The target is S-adenosylmethionine decarboxylase proenzyme from Actinomycetes.

Target sequence: MICAAYDLLDCAAPNPEPGDLLNAMRAAVAKLGATILGELPVLFQPHGITCVLVLAESHLIVSTWPEHHLAHVDLFTCRADTDAEQALQPIVDIVRSKKIHGQRIRRAMPPRQTRMCAL

Starting binder: SRLEQLYRLQEAVIAFLRRRIEYYFENKYLYPYFEGLSRDEYIRYIRRLVRKFFSKIAEKIKNS

In silico complex, binder last:
């Protein structure tokens, strides 16, 4: 299994409507060819969302940090050759990220801004 | 097993959300989503919410 983490930097629209973010995540999952088992949006005040999609054999988590013009994307997939960045483009578009930094993370519980990869 | 993976994911999500709540209490006012809740009450609410969500998914897997 592969855990991929992406930092979506310099977001021009880092506070999308929760429904629009969820629709972008569903579009990304459709590109991955995965089946959604459940969706959990968690909204923060005054802003910010952590949205968890549990897929049949994987997961997709997006966390927006509007105060930092930042979004984190955590993707756990069984396919090593999947073009994850292309599949995630709807998410990149909805937050209007100008710079993407990809990371591979092997941590159960990272305490910092580095993305966490759950097994 | 997939159920073990779900449990690990559940606990990772709880830990992440707890830290995000703690960050906002330290740096920003949380708007009272559940009026009168302290930091610890928000964390307990989020833990229950996440556990309920993952329990529903676990049932789907058991019944498939």
């Amino acid at each position: 299994m592969i855990c991929a983490a992406y930092d979506l930097l310099d977001c021009a629209a880092p506070n999308p409507e929760p429904g629009d973010l969820l629709n972008a995540m569903r579009a990304a999952v459709a590109k991955l060819g995965a089946t959604i088992l459940g969706e959990l949006p968690v909204l923060f005040q005054p802003h910010g969302i952590t949205c968890v999609l549990v897929l049949a054999e994987s997961h997709l988590i997006v966390s927006t940090w509007p105060e930092h013009h930042l979004a984190h994307v955590d993707l756990f997939t069984c396919r090593a050759d999947t073009d994850a960045e292309q599949a995630l483009q709807p998410i990149v578009d909805i937050v209007r990220s100008k710079k993407i930094h990809g990371q591979r993370i092997r941590r159960a519980m990272p305490p910092r801004q580095t993305r966490m990869c759950a097994l | 097993s997939r159920l073990e993976q779900l449990y690990r994911l559940q606990e990772a999500v709880i830990a992440f959300l707890r830290r995000r709540i703690e960050y906002y209490f330290e740096n920003k006012y949380l708007y009272p989503y559940f009026e009168g809740l302290s930091r610890d009450e928000y964390i307990r609410y989020i833990r229950r919410l996440v556990r309920k969500f993952f329990s529903k998914i676990a049932e789907k897997i058991k019944n498939s």

All structures here are computed rather than measured, so every effect on binding is a prediction.

What would you expect from changing tyrosine 24 to phenylalanine in the binder's first helix?

Result: Expect weaker binding. Tyr24 lies against the target's Phe44, Trp65 and Glu67 and hydrogen-bonds to Glu67. Phenylalanine keeps only Phe44, suggesting that the hydroxyl anchors the ring.

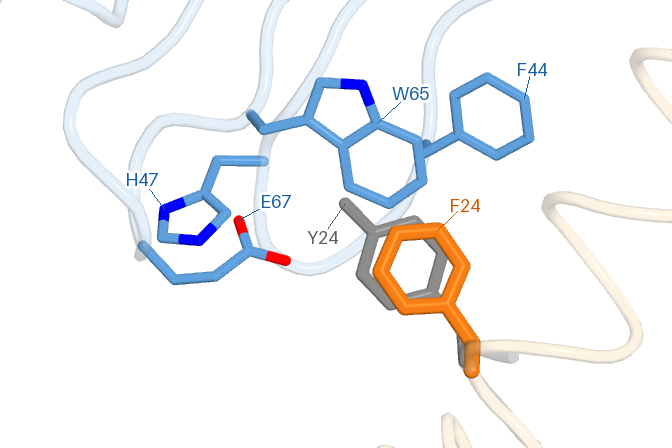
Tyrosine 24 (gray, old) to phenylalanine (orange, new), with target Phe44, Trp65 and Glu67 in blue. Throughout, dashed lines are the polar contacts of just the one model drawn; the text goes by what most predictions agree on, which may be fewer bonds.

Suppose leucine 49 to glutamine is introduced in the second helix. What happens?

Result: Little change is predicted. The contact with target Leu40 disappears, apparently at little cost. The starting design stays.

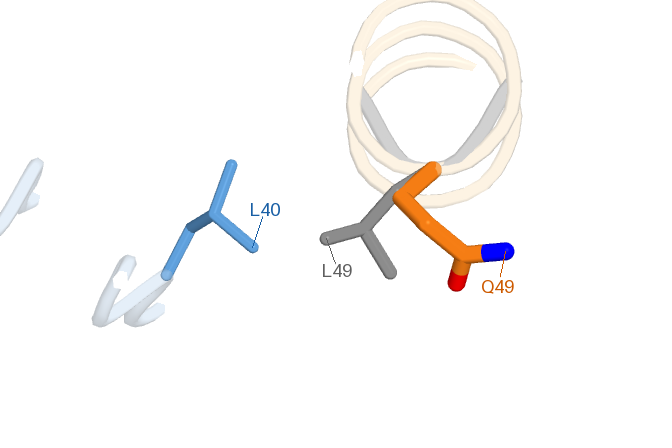
Leucine 49 to glutamine, beside target Leu40.

How does leucine 9 to glutamine, in the first helix, fare?

Result: It is predicted to fare far worse. Packing against target His59 gives way to a hydrogen bond with the Ser58 backbone, and the binder shifts, losing contacts in both helices. A nonpolar side chain here may help seat it.

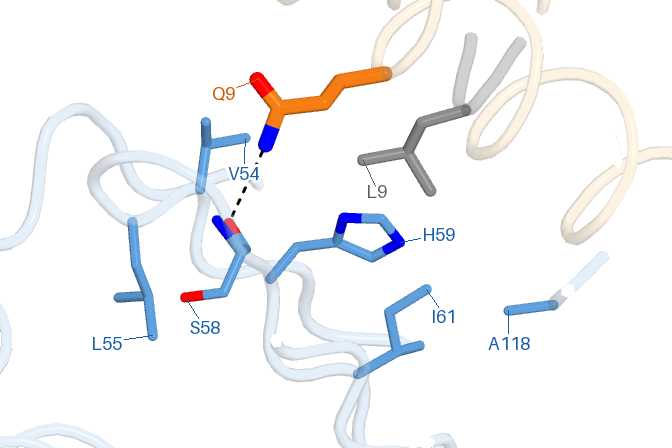
Leucine 9 to glutamine, near target Ser58 and His59.

Would asparagine 27 to glutamate, in the first helix, disrupt binding?

Result: No, predicted binding looks undisturbed. Neither residue holds a contact with the target, and the substitution is not kept.

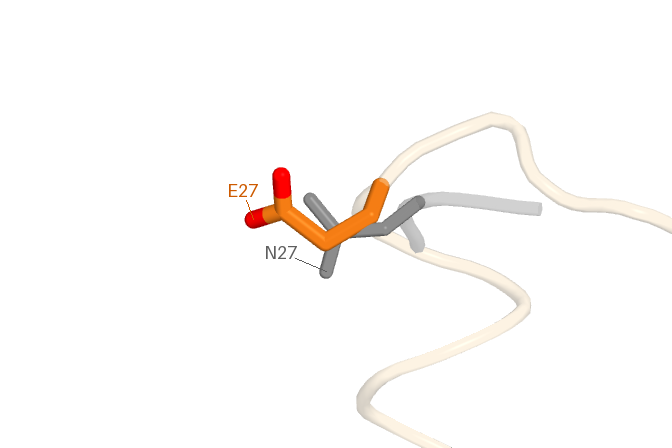
Asparagine 27 to glutamate, with no target residue nearby.

What would you expect from serine 64 to glutamine, at the binder's tail?

Result: Expect roughly unchanged binding. This position also makes no lasting contact, before or after, and serine stays.

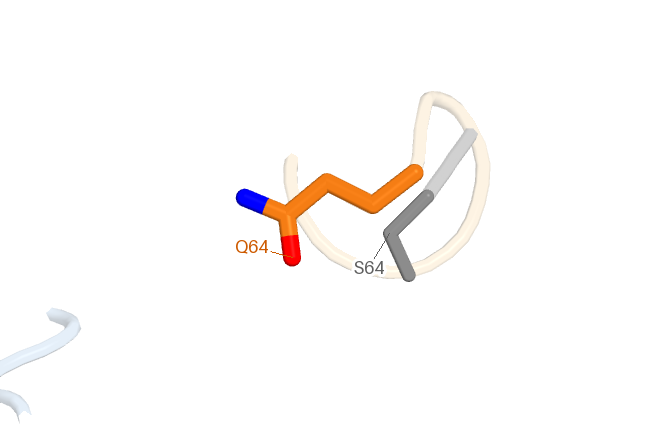
Serine 64 to glutamine, with no target residue in range.

Suppose the helices receive phenylalanine 16 to methionine, leucine 17 to serine, tyrosine 45 to lysine and leucine 49 to glutamine. What happens?

Result: Binding is predicted to improve, making this the best design so far. Met16 only grazes the target around Thr50 and Ser63, and Ser17 keeps Phe44 but loses Val42 and Thr50. Gln49 meets target Leu40, while position 45 remains unengaged.

Elsewhere, binder Ile21 gains target Phe44, binder Tyr24 trades Phe44 for Gln45 and Pro46, and binder Arg20 loses two hydrogen bonds. Smaller side chains may let the first helix settle differently, but no single substitution can be credited.

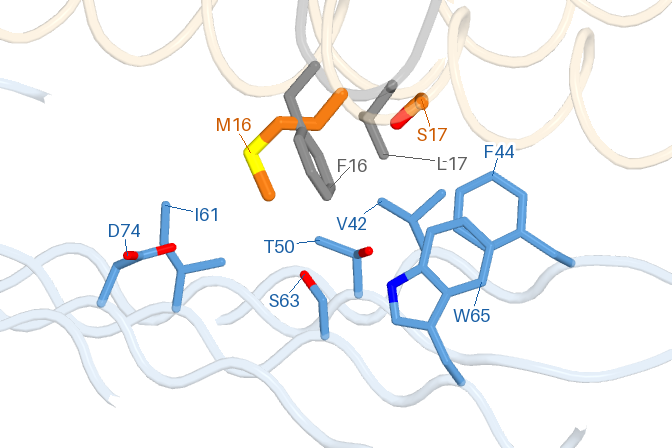
Phenylalanine 16 to methionine and leucine 17 to serine, near target Phe44, Thr50 and Ser63.

How does a variant with leucine 9 to isoleucine, tyrosine 29 to arginine, leucine 30 to lysine and phenylalanine 54 to glutamate fare against this design?

Result: It fares far worse in the prediction. Ile9 still meets target His59, but binder loop positions 29 and 30 release the target's Gln45, Pro46 and Glu67, and position 54 in the second helix releases Val54. Replacing three packing residues with charged ones is a plausible cause.

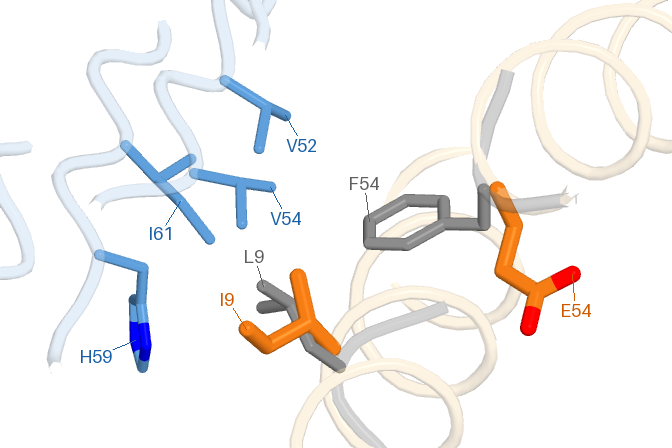
Leucine 9 to isoleucine and phenylalanine 54 to glutamate, near target Val54 and His59.

Would glutamate 35 to leucine, in the binder's loop, disrupt binding?

Result: No, it enhances predicted binding and is carried forward. Glutamate has no stable partner, whereas leucine rests against target Gln45, probably extending the buried surface over that target loop.

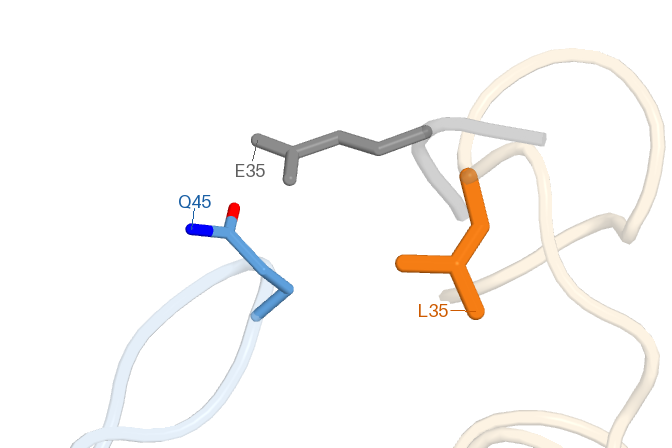
Glutamate 35 to leucine, beside target Gln45.

What would you expect from glutamine 5 to alanine, tyrosine 31 to serine, isoleucine 46 to valine and arginine 47 to serine together?

Result: Expect about the same binding. Only Ile46, in the second helix, has a steady contact, with target Val42. The shorter valine merely brushes it, which seems tolerable. None of these is kept.

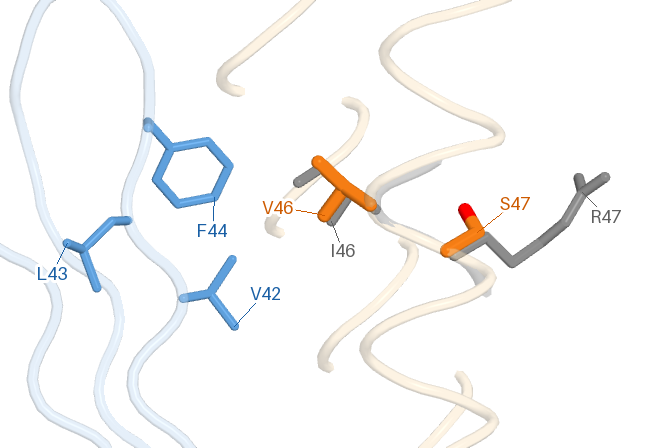
Isoleucine 46 to valine and arginine 47 to serine, near target Val42 and Phe44.

Suppose arginine 2 to histidine is introduced at the start of the first helix. What happens?

Result: Binding is predicted to weaken. Arg2 hydrogen-bonds to the target backbone at Leu55, Ala56 and Ser58 and lies along Glu57. Histidine makes only glancing contacts, probably lacking the reach and multiple donors needed.

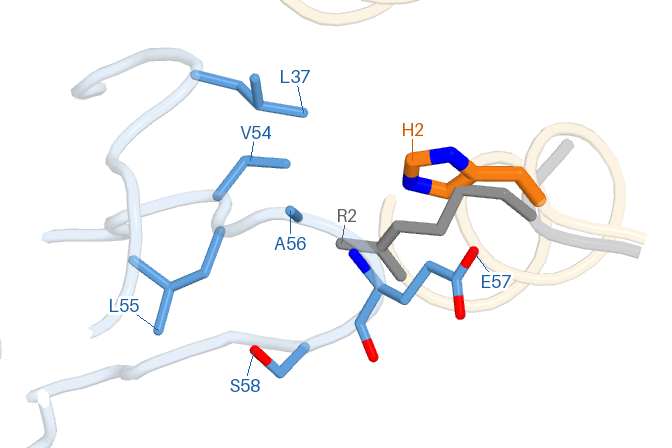
Arginine 2 to histidine, near target Leu55, Ala56, Glu57 and Ser58.

How does phenylalanine 54 to tyrosine compare with the best design so far?

Result: It is predicted to fare far worse. The ring keeps target Val54 and adds a hydrogen bond to His59, while binder Tyr29 loses target Glu67. These contacts hardly explain so large a drop, though burying a hydroxyl may cost more than its bond repays.

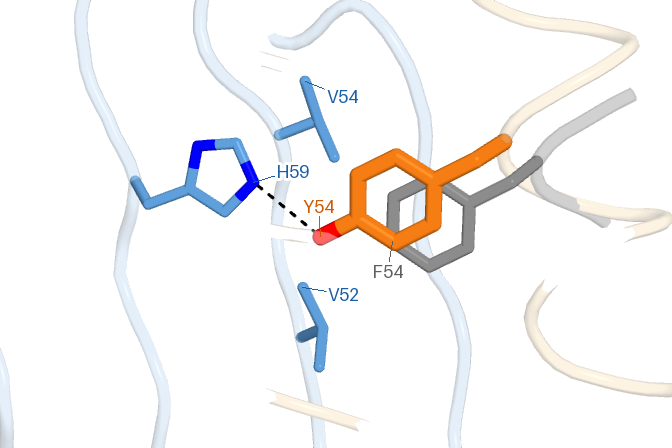
Phenylalanine 54 to tyrosine, near target Val52, Val54 and His59.

Would arginine 20 to methionine, valine 50 to isoleucine, isoleucine 57 to leucine and lysine 60 to arginine together disrupt binding?

Result: Yes, predicted binding falls sharply. In the first helix, Met20 keeps target Phe44 and Trp65 but loses the hydrogen bond to the Thr64 backbone. In the second, positions 50 and 57 still pack, while Arg60 loses lysine's bond to the target's Leu37 backbone. Either lost bond could contribute.

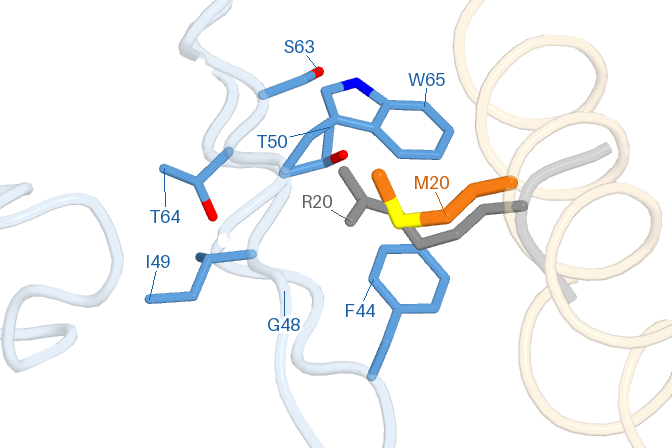
Arginine 20 to methionine, near target Phe44, Thr64 and Trp65.

What would you expect from phenylalanine 53 to methionine, in the second helix?

Result: Expect much weaker binding. Phe53 covers Gly38, Glu39, Leu40 and Val54 on the target's strands, while methionine holds only Leu40. Glycine has no side chain, so it probably leaves a shallow space suited to a flat ring.

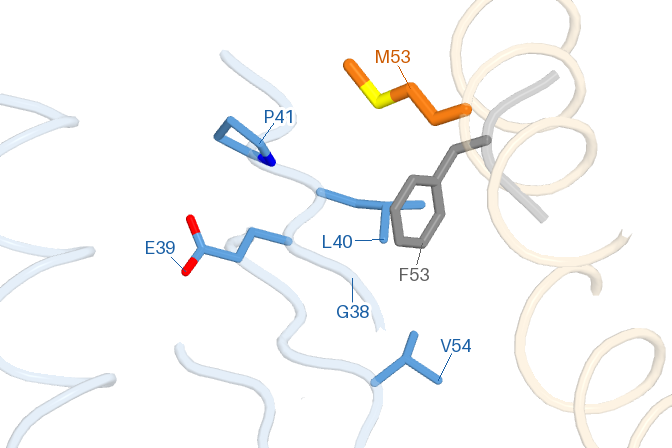
Phenylalanine 53 to methionine, over target Gly38, Glu39, Leu40 and Val54.

Suppose the substitution is phenylalanine 53 to histidine. What happens then?

Result: Predicted binding weakens greatly. Histidine too keeps only target Leu40. A ring alone seems insufficient, and the two variants together point to a need for one that is broad and nonpolar.

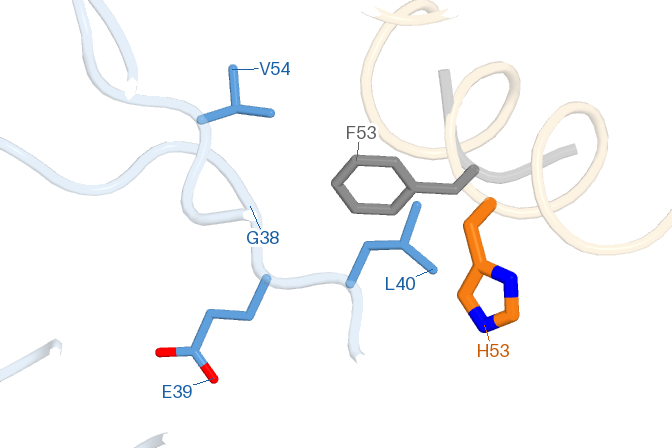
Phenylalanine 53 to histidine, over target Gly38, Glu39, Leu40 and Val54.

How does arginine 20 to glutamine fare?

Result: It is predicted to fare far worse. Glutamine retains target Phe44, Trp65 and the Thr64 backbone bond, so its own contacts do not explain the loss. Binder Tyr24, Tyr29 and Leu30 each lose a contact, hinting that arginine supports the surrounding patch.

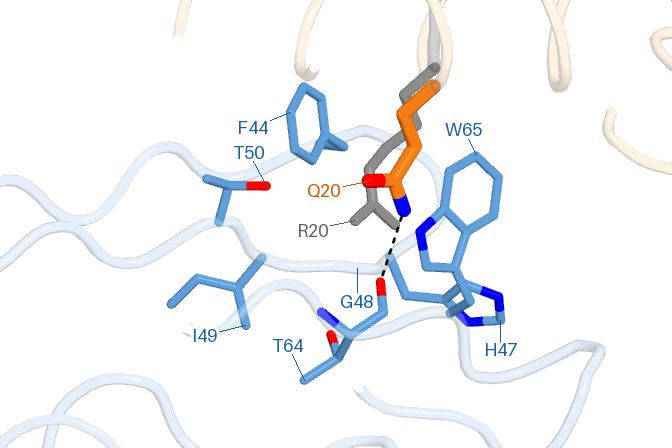
Arginine 20 to glutamine, near target Phe44, Thr64 and Trp65.

Would arginine 20 to tyrosine, tyrosine 23 to leucine, glutamine 49 to glycine and lysine 60 to arginine, all in helices, disrupt binding?

Result: Yes, severely, according to the prediction. The variant cannot be placed reliably on the target, so its contacts are unknown. It gives up binder Arg20, Lys60 and Tyr23, the last of which leans on target Trp65 and hydrogen-bonds to His68. Glycine may also loosen the second helix.

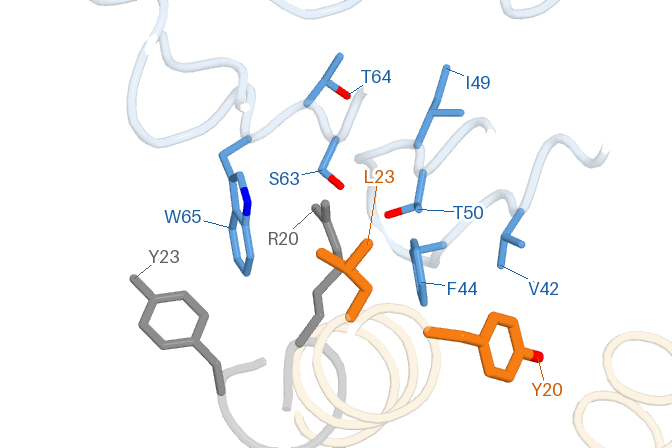
Arginine 20 to tyrosine and tyrosine 23 to leucine, overlaid on the earlier design's pose near target Phe44 and Trp65.

What would you expect from valine 13 to isoleucine, arginine 20 to lysine, tyrosine 24 to phenylalanine and valine 50 to alanine?

Result: Expect much weaker binding. Ile13, in the first helix, adds target Ile61, and Lys20 keeps arginine's contacts. However, Phe24 loses hydrogen bonds to target Glu67 and the His47 backbone, and Ala50 scarcely reaches target Leu40. The missing hydroxyl probably contributes, since removing it alone hurts the starting design.

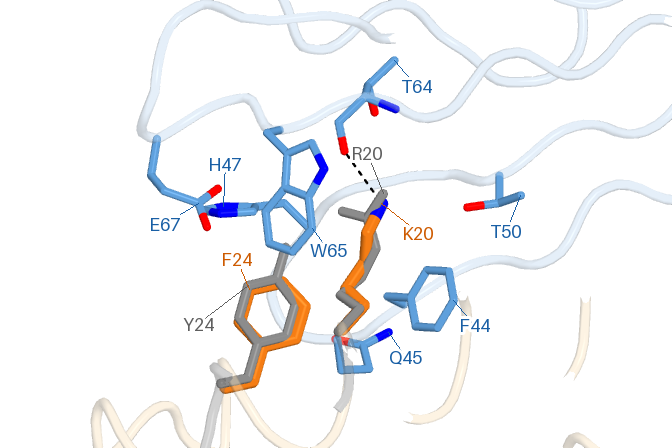
Tyrosine 24 to phenylalanine and arginine 20 to lysine, near target His47, Trp65 and Glu67.

Suppose leucine 9 to phenylalanine, serine 17 to phenylalanine, leucine 30 to aspartate and arginine 51 to serine are combined. What happens?

Result: Binding is predicted to weaken. Both new rings touch more of the target's strands, and position 51 stays unengaged. But Asp30 releases target Gln45 and Pro46, and binder Tyr29, Ile46 and Val50 lose contacts. The added packing apparently fails to compensate.

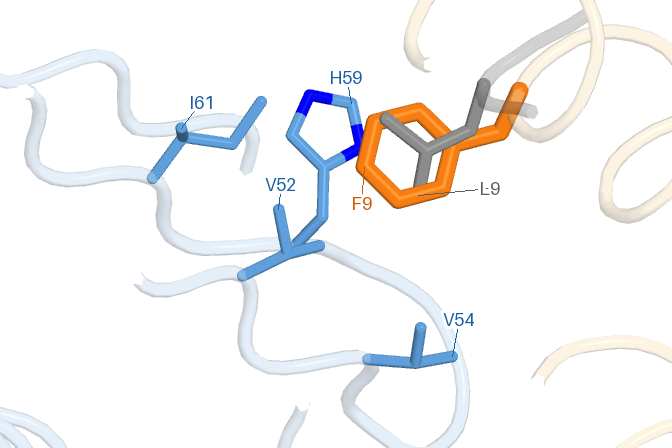
Leucine 9 to phenylalanine, near target Val52, Val54, His59 and Ile61.

How does a variant with arginine 2 to glutamine, leucine 9 to serine, tyrosine 24 to tryptophan and tyrosine 29 to histidine fare?

Result: It is predicted to fare far worse. Gln2 loses arginine's backbone bonds, and Trp24 and His29 let go of target Pro46 and His47. Ser9 bonds to target His59 and Trp24 still bonds to Glu67, but the losses at both ends of the interface probably dominate.

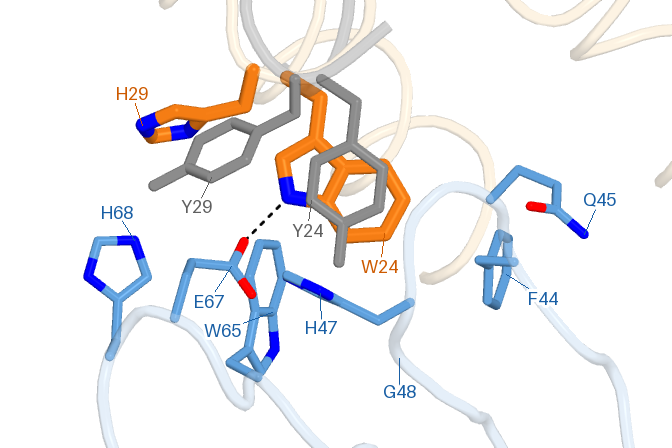
Tyrosine 24 to tryptophan and tyrosine 29 to histidine, near target Phe44, Trp65 and Glu67.

The best design overall carries phenylalanine 16 to methionine, leucine 17 to serine, glutamate 35 to leucine, tyrosine 45 to lysine and leucine 49 to glutamine. It is predicted to bind far better than the start, with a confidently modelled interface.

Final binder: SRLEQLYRLQEAVIAMSRRRIEYYFENKYLYPYFLGLSRDEYIRKIRRQVRKFFSKIAEKIKNS

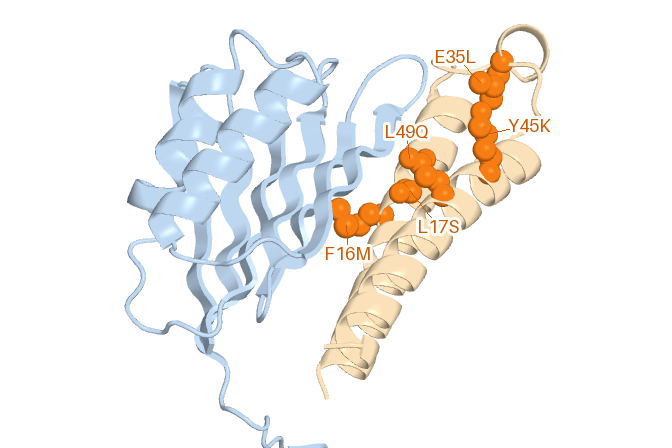
The final complex, with the target pale blue, the binder pale orange and substituted side chains as orange spheres.

The predictions favor a binder that lays nonpolar side chains across the target's strands and secures the edges with hydrogen bonds. Over the strands, they favor phenylalanine at binder positions 53 and 54 and a nonpolar residue such as leucine at 9. At the edges, they favor Arg2 for the target backbone around Ala56, Arg20 against target Phe44 and Trp65, and Tyr24 with its hydroxyl available to target Glu67. The target loop around Gln45 and Pro46 appears to reward cover from binder Leu35, and probably Tyr29 and Leu30, though those two are changed only in combinations.

Binder positions 27, 49 and 64 tolerate the polar substitutions tried, and 16 and 17 need not be bulky. The predictions argue against replacing Arg2 or Arg20, putting charges in place of the loop's packing residues, or adding polar groups at 9, 53 or 54, even when a new hydrogen bond forms.